# Mutating a minibinder against Dromaiocalcin-1

The target is Dromaiocalcin-1, from Dromaius novaehollandiae.

Target sequence: LRPALQGVRASPCPKGWLDFRGNCYGYFRHELPWRKAQAWCRALRDGCHLASIHSAEEHRAIARFVSQCQRGEEEENVWIGLRQLVKLWAWSDGSKMRYSAWDDDEFTKGNYCAALEDSSGFLSWEDDSCGERNAFICKYAA

Starting binder: SEEEEEKLKLKVEAIEKADEALDKIQESGKPEDVDKYAKEAYEEVAEIFKGRISEEQAKELYKEILKISRELKNISVEEASLKYQRLFREALN

Predicted starting complex, target first:
């Protein structure tokens, strides 16, 4: 008898996507330059972008999810939705920047996009050339 | 299916060009550069049109480009968005 299962809802997120605090996150292994990865996310569905990260808790959830998706064979950084626009770092989904996790204090000239750093377990961000090909993570509000 | 994959690839390619142009317009901040970057993007997307895009796909692309345009907020970027919308609307007719 299973009366306690009444009211349990299936996740609104697609199969294999992370459901975290009202957002859906999808990991994509095919390696793309930042702008094409962003366009890929936007083409998937309304409101979808390369993922923004607004708290340490969201960051940790994403890092664990990506690690599980890679299963240790992917030795590549993972694009997130942060890039320089008008000489300022800005989320591609338009959200305000309230949290950061850069691996150091210095940015490399020419490195205008941000990725989760594989060597940190995806717990730090690294600036990188936007033309570099990386896996990526998309996000949208459920 | 192969048709759905091709449709997605065309959509991604067009969105990439549209996003690139809007970023260039924002980076420039100069109203006189709006026509330049909008025309460049239009020409690139129109080539995607030729022989590869159905009327249905074109309508979906137009809808996505209009959504991108609505996300813009400053006066030079807003003006670019309106011109960009006009160019894409004309391409679909």
């Amino acid at each position: 008898l299973r009366p306690a299962l009444q009211g349990v809802r299936a996740s609104p997120c697609p199969k294999g996507w992370l459901d975290f605090r009202g957002n859906c996150y999808g990991y994509f292994r095919h390696e793309l330059p930042w702008r094409k990865a962003q366009a890929w996310c936007r083409a998937l569905r309304d409101g979808c972008h390369l993922a923004s990260i607004h708290s340490a808790e969201e960051h940790r959830a994403i890092a664990r999810f990506v690690s599980q998706c890679q299963r240790g064979e992917e030795e590549e950084n993972v694009w997130i939705g942060l890039r320089q626009l008008v000489k300022l770092w800005a989320w591609s989904d338009g959200s305000k920047m309230r949290y950061s996790a850069w691996d150091d204090d210095e940015f490399t000239k020419g490195n205008y996009c941000a990725a989760l750093e594989d060597s940190s377990g995806f717990l730090s961000w690294e600036d990188d050339s936007c033309g570099e090909r990386n896996a990526f993570i998309c996000k949208y509000a459920a | 299916s192969e048709e759905e994959e091709e449709k997605l690839k065309l959509k991604v390619e067009a969105i990439e060009k549209a996003d690139e142009a809007l970023d260039k317009i924002q980076e420039s901040g100069k109203p006189e550069d709006v026509d330049k970057y909008a025309k460049e993007a239009y020409e690139e997307v129109a080539e995607i049109f030729k022989g590869r895009i159905s009327e249905e796909q074109a309508k979906e692309l137009y809808k996505e480009i209009l959504k991108i345009s609505r996300e813009l907020k400053n006066i030079s970027v807003e003006e670019a968005s309106l011109k960009y919308q006009r160019l894409f609307r004309e391409a679909l007719n």

However plausible they look, all structures and binding effects here are computed predictions, not measurements.

## Candidate 1: K11E/D23W

K11E/D23W scores far below the starting design, which remains the reference. Both positions lie on binder helix 1, where K11 rests against target A43, and D23 forms salt bridges with target R35 and R83 while touching L85. The mutant cannot be placed reliably, so its contacts are unknown. Replacing an acid between two arginines with a bulky, neutral ring is a plausible cause, but K11E may contribute.

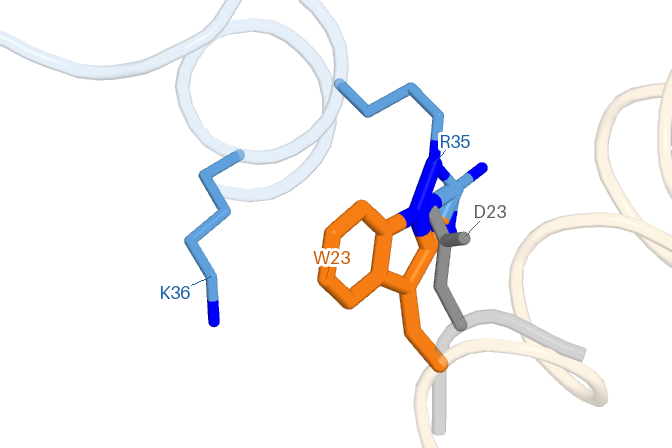
D23W near target R35 and K36, with the old binder laid onto the new pose, the old side chain gray, the new one orange and target residues blue. In every panel, a dashed line is a polar contact in that particular model; the discussion ignores those that don't recur across predictions.

## Candidate 2: I68W

With I68W, predicted binding is essentially unchanged, and the mutation is not kept. Neither side chain at this helix 3 position makes a steady target contact. The pose nevertheless shifts: binder L8, D19 and L82 gain contacts with target L44, R35 and K96, respectively, while binder D23 loses target R83 and L85, and binder E27 also leaves L85. These changes may roughly cancel.

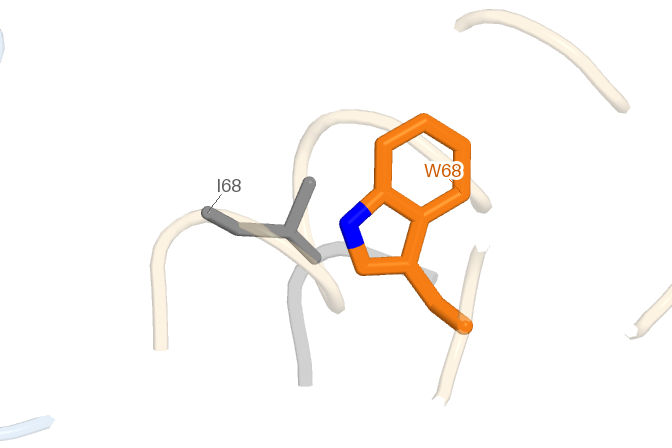
I68W, with the old binder laid onto the new pose and no target residue near enough to draw.

## Candidate 3: D19E

D19E is predicted to be beneficial and becomes the reference. On binder helix 1, D19 forms a salt bridge with target R42. Glutamate keeps that bridge and adds a hydrogen bond to target Q38, while binder E27 gains contact with target V86. Because the charge is the same, the extra methylene probably helps by giving better reach to the target helix.

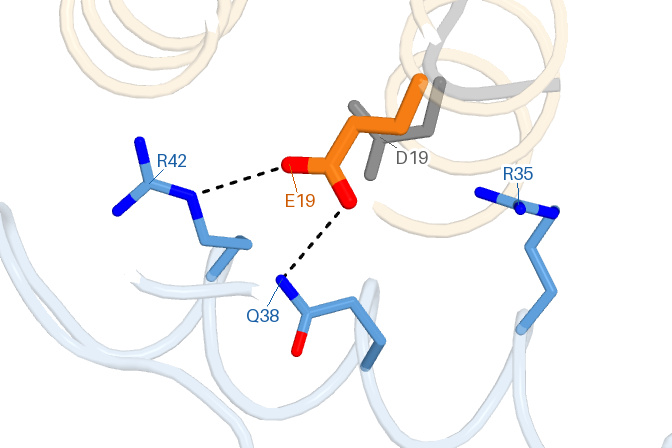
D19E with target R35, Q38 and R42.

## Candidate 4: S81A

S81A brings a predicted loss and is dropped. On binder helix 4, S81 hydrogen-bonds to target R42; alanine lacks the hydroxyl and makes no steady contact. Binder E78 also loses target H49, binder L82 and R86 lose target D46, and binder E64 brings a like charge near D46. The serine may therefore help seat helix 4 as a whole.

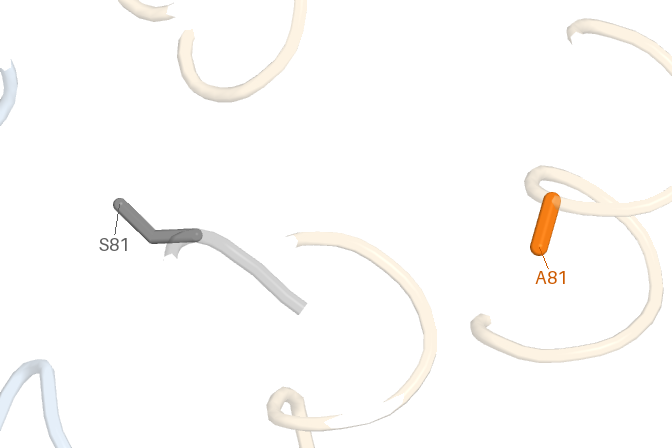
S81A, with the old binder laid onto the new pose and no target residue close enough to show.

## Candidate 5: Q26E/E44A

Q26E/E44A greatly reduces predicted binding, so the reference stands. On helix 1, binder Q26 only grazes target L85 and V86, whereas E26 lies against both. Binder position 44, on helix 2, has no steady target contact before or after. The pose shifts, adding contacts with target D46, R83 and H49 but removing packing by binder E20 and E27. A charge against hydrophobic side chains may be costly, though an indirect effect of E44A cannot be excluded.

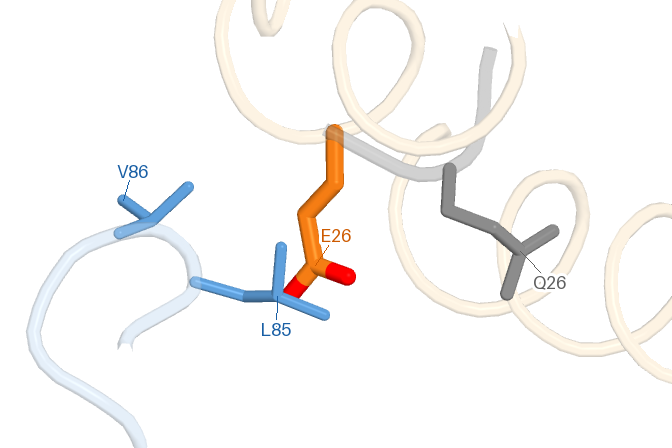
Q26E with target L85 and V86.

## Candidate 6: R89K

R89K is predicted to be neutral and is not carried forward. Binder R89, on helix 4, forms a salt bridge with target D46, but lysine makes no steady contact despite having the same charge. Binder E20, E78 and L82 also lose some packing. This bridge seems dispensable: a contact in a model need not contribute much.

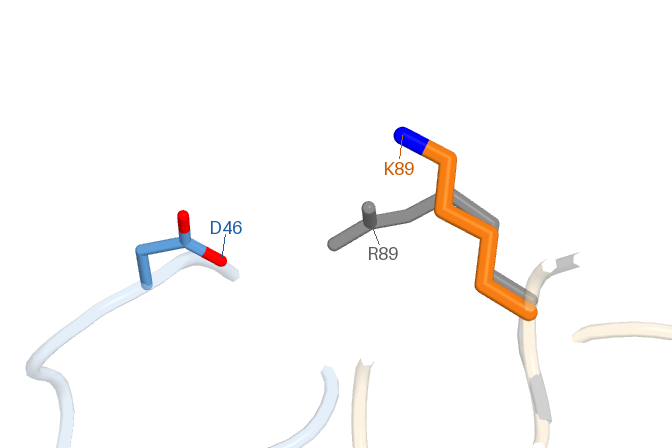
R89K with target D46.

## Candidate 7: D23E/R89H

D23E/R89H scores below the reference and is set aside. Binder E23 keeps the bridges to target R35 and R83 but no longer touches L85, and binder H89 loses the bridge to target D46. New bridges form from binder E13 and E20, yet binder E19 loses its bond to target Q38 and binder E27 leaves target L85 and V86. Since R89K sheds the D46 bridge without cost, D23E is the likelier cause, although it is not tested alone.

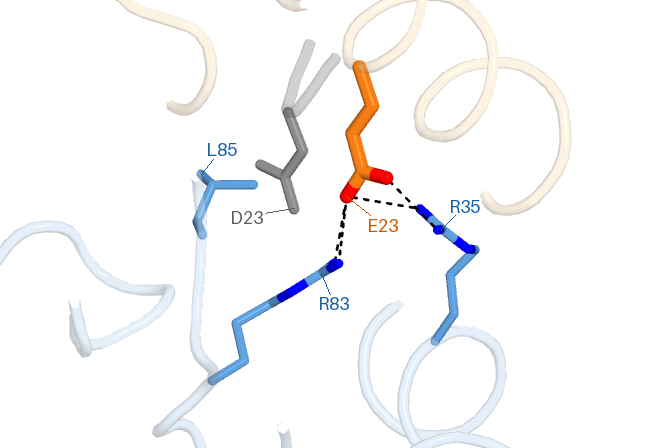
D23E with target R35, R83 and L85.

## Candidate 8: Q85D

Q85D leaves predicted binding about where it is, and the reference stays. On helix 4, binder Q85 hydrogen-bonds to the backbone of target R42. Aspartate loses this bond and sits near the like charge of target D46. Binder E19 loses its bond to target Q38, and binder E27 its packing. These changes look unfavorable, but new contacts may compensate, from binder D23 to target R35 and from binder E78 to target D93 and G94.

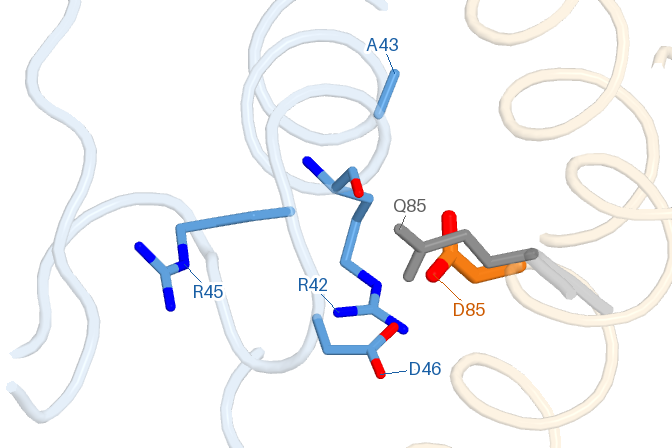
Q85D with target R42, A43, R45 and D46.

## Candidate 9: K11F/Y84F

K11F/Y84F is predicted to be deleterious and is not kept. Binder K11 lightly brushes target A43, whereas F11 meets target L85 in a different pose. Binder position 84, on helix 4, makes no steady target contact with either ring. The bulky F11 might favor another hydrophobic patch, or removing the tyrosine hydroxyl might alter the binder itself; this pair cannot distinguish the two.

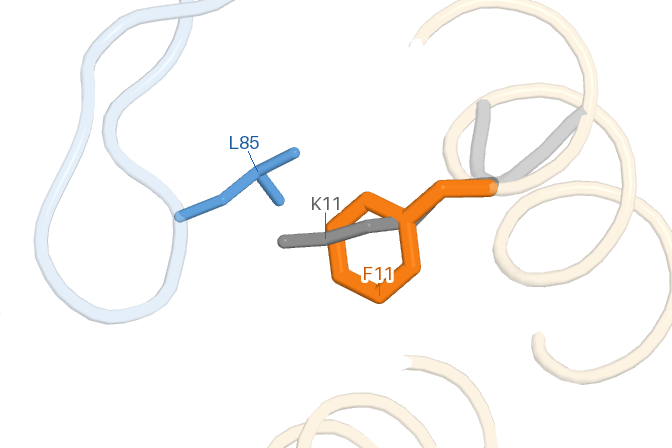
K11F with target L85, the old binder laid onto the new pose.

## Candidate 10: K11L/V77F

With K11L/V77F, predicted binding is improved, and both mutations join D19E in the reference. Binder L11 settles against target A43, which lysine only brushes, and an aliphatic side chain plausibly suits that methyl group. On helix 4, V77 has no steady contact, while F77 just reaches target R42, R83 and S92. Binder R89 trades its bridge to target D46 for a hydrogen bond to the A43 backbone, and binder E78 leaves target H49. Either mutation, or both, may supply the gain.

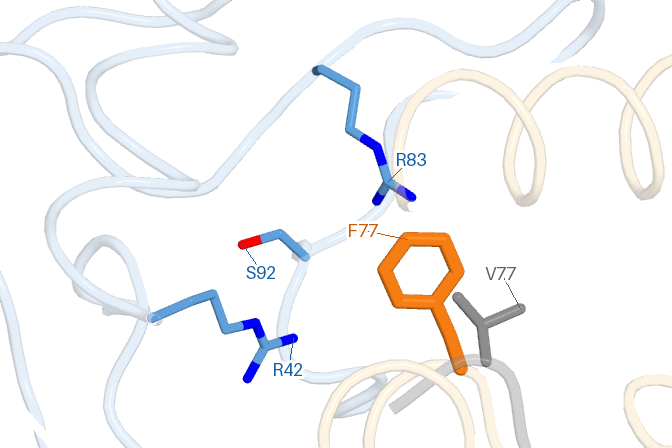
V77F with target R42, R83 and S92.

## Candidate 11: E78T/R89I

E78T/R89I produces a large predicted loss and is discarded. In the reference, binder E78 forms a salt bridge with target R42, and binder R89 bonds to the backbone of target A43. Both helix 4 residues become shorter, uncharged and beta-branched, a shape that helices tend to disfavor. Lost polar contacts or a less stable helix could be responsible, but no reliable pose emerges to inspect.

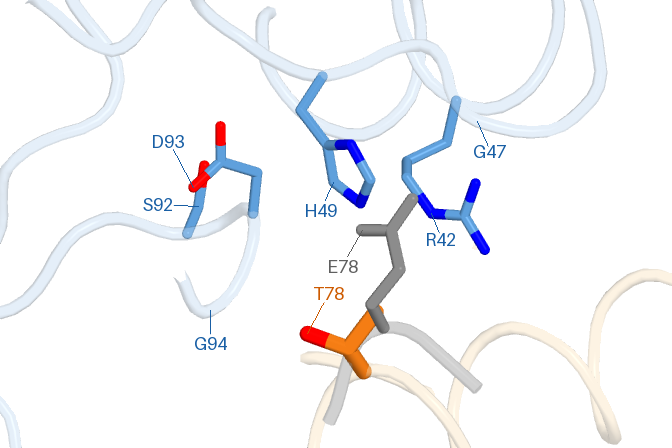
E78T with target R42, G47, H49, S92, D93 and G94.

## Candidate 12: E19S/E27Y

E19S/E27Y scores below the reference, which is retained. Binder E19 engages target Q38, R42 and the R35 backbone, whereas the short serine only skims R35. Further along helix 1, E27 touches target L85 and V86 and bonds to the V86 backbone; tyrosine keeps only the packing against V86. Contacts gained with target W40, K36 and H49 apparently do not compensate. The result fits a need for reach at position 19, though E27Y may share the blame.

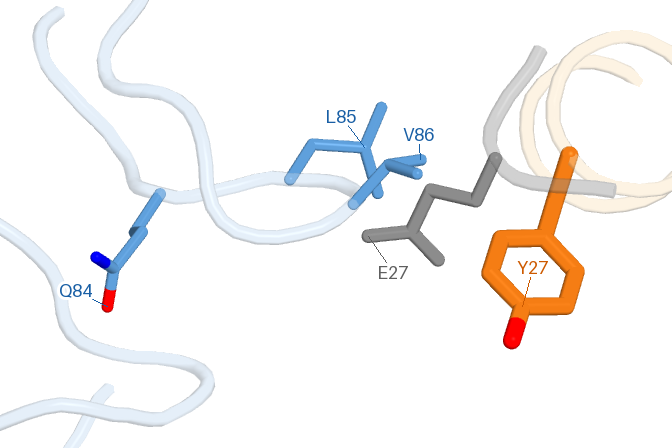
E27Y with target Q84, L85 and V86.

## Candidate 13: E27S/E78S

E27S/E78S gives a predicted gain and becomes the reference. Binder S27 retains only faint contact with target L85 and V86. Binder S78 gives up the bridge to target R42, but bonds to it through the backbone, hydrogen-bonds to target H49 and rests against target D93. Binder Q85 gains bonds to target D46 and the R42 backbone, while binder E19 loses its R42 bridge and leans on target Q38. A small polar residue at 78 may let helix 4 fit more closely, though neither mutation is isolated.

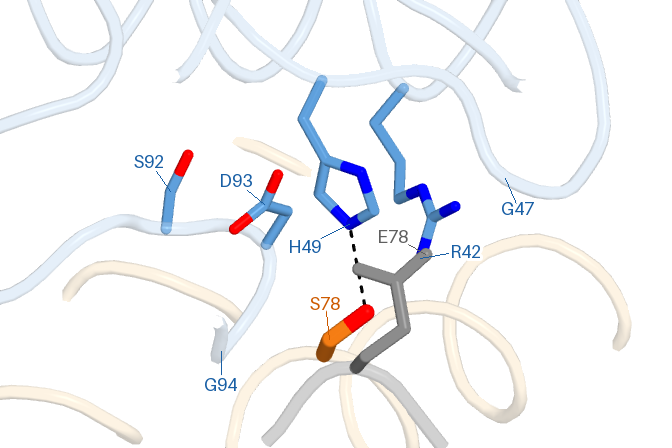
E78S with target R42, G47, H49, S92, D93 and G94.

## Candidate 14: I15T/E44A

I15T/E44A is predicted to be strongly deleterious and is dropped. On helix 1, binder I15 lies across target A39, R42 and A43. The smaller, more polar threonine loses A43, and binder Q85 loses its bond to target D46. Poorer hydrophobic packing is a reasonable inference. However, E44A, again without steady target contact, now accompanies two large losses and may itself matter.

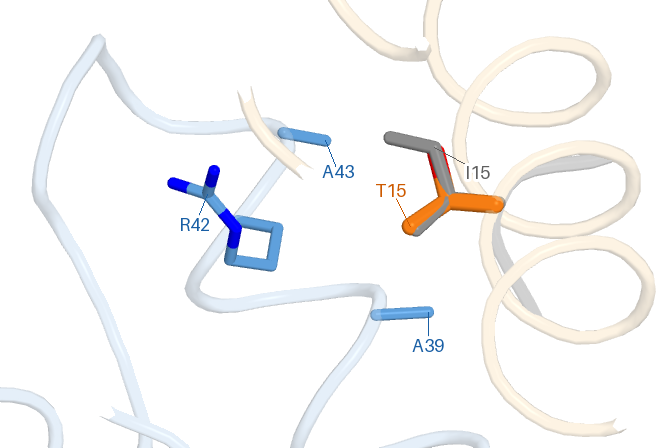
I15T with target A39, R42 and A43.

## Candidate 15: D23A/S78T

D23A/S78T scores far below the reference and is not adopted. Binder D23 bridges target R35 and R83 and touches L85, while alanine scarcely reaches R35. The pose is different, with binder T78 against target N111 instead of R42, H49 and D93. Losing the acid could release helix 1, and threonine's extra methyl could disturb the serine's fit; their effects cannot be separated.

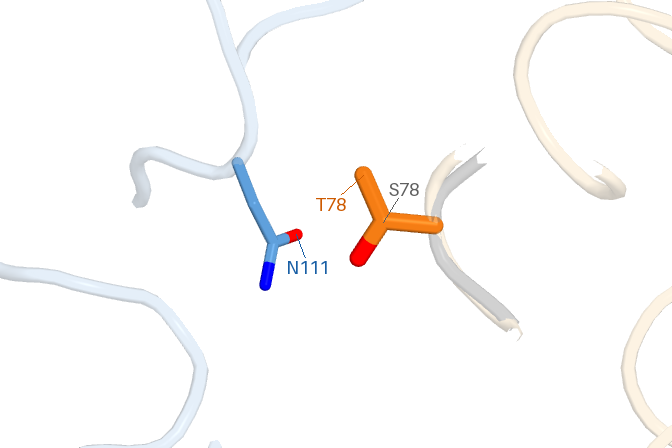
S78T with target N111, the old binder laid onto the new pose.

## The final design

The best design is candidate 13, which carries K11L/D19E/E27S/V77F/E78S. It scores far above the start and has a confidently predicted interface.

Final binder: SEEEEEKLKLLVEAIEKAEEALDKIQSSGKPEDVDKYAKEAYEEVAEIFKGRISEEQAKELYKEILKISRELKNISFSEASLKYQRLFREALN

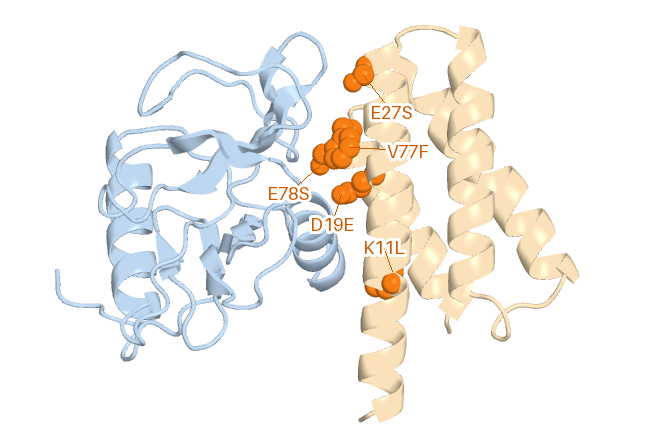
The final complex, with the target pale blue, the binder pale orange and side chains that differ from the start as orange spheres.

## What this target wants from a binder

On binder helix 1, the predictions favor aliphatic residues followed by acids. Binder L11, V12 and I15 cover the target patch around A39, W40 and A43. Binder E16 pairs with target K36, and binder D23 with target R35 and R83. At binder position 19, beside target Q38, glutamate is preferred to aspartate, the only predicted gain traced to a single mutation.

On helix 4, the predictions favor small hydrogen-bonding residues, with serine at 78 and 81. Binder L82, Q85 and R86 add packing, hydrogen bonds and a salt bridge around target R42 and D46, and binder F77 sets a ring against target S92. Not every salt bridge is needed, since several disappear as predicted binding improves.

The predictions argue against alanine at binder position 81. Less certainly, because the evidence comes from paired mutations, they also argue against replacing D23, shortening I15 or E19, removing E44, or introducing threonine at 78, an acid at 26, or glutamate or phenylalanine at 11.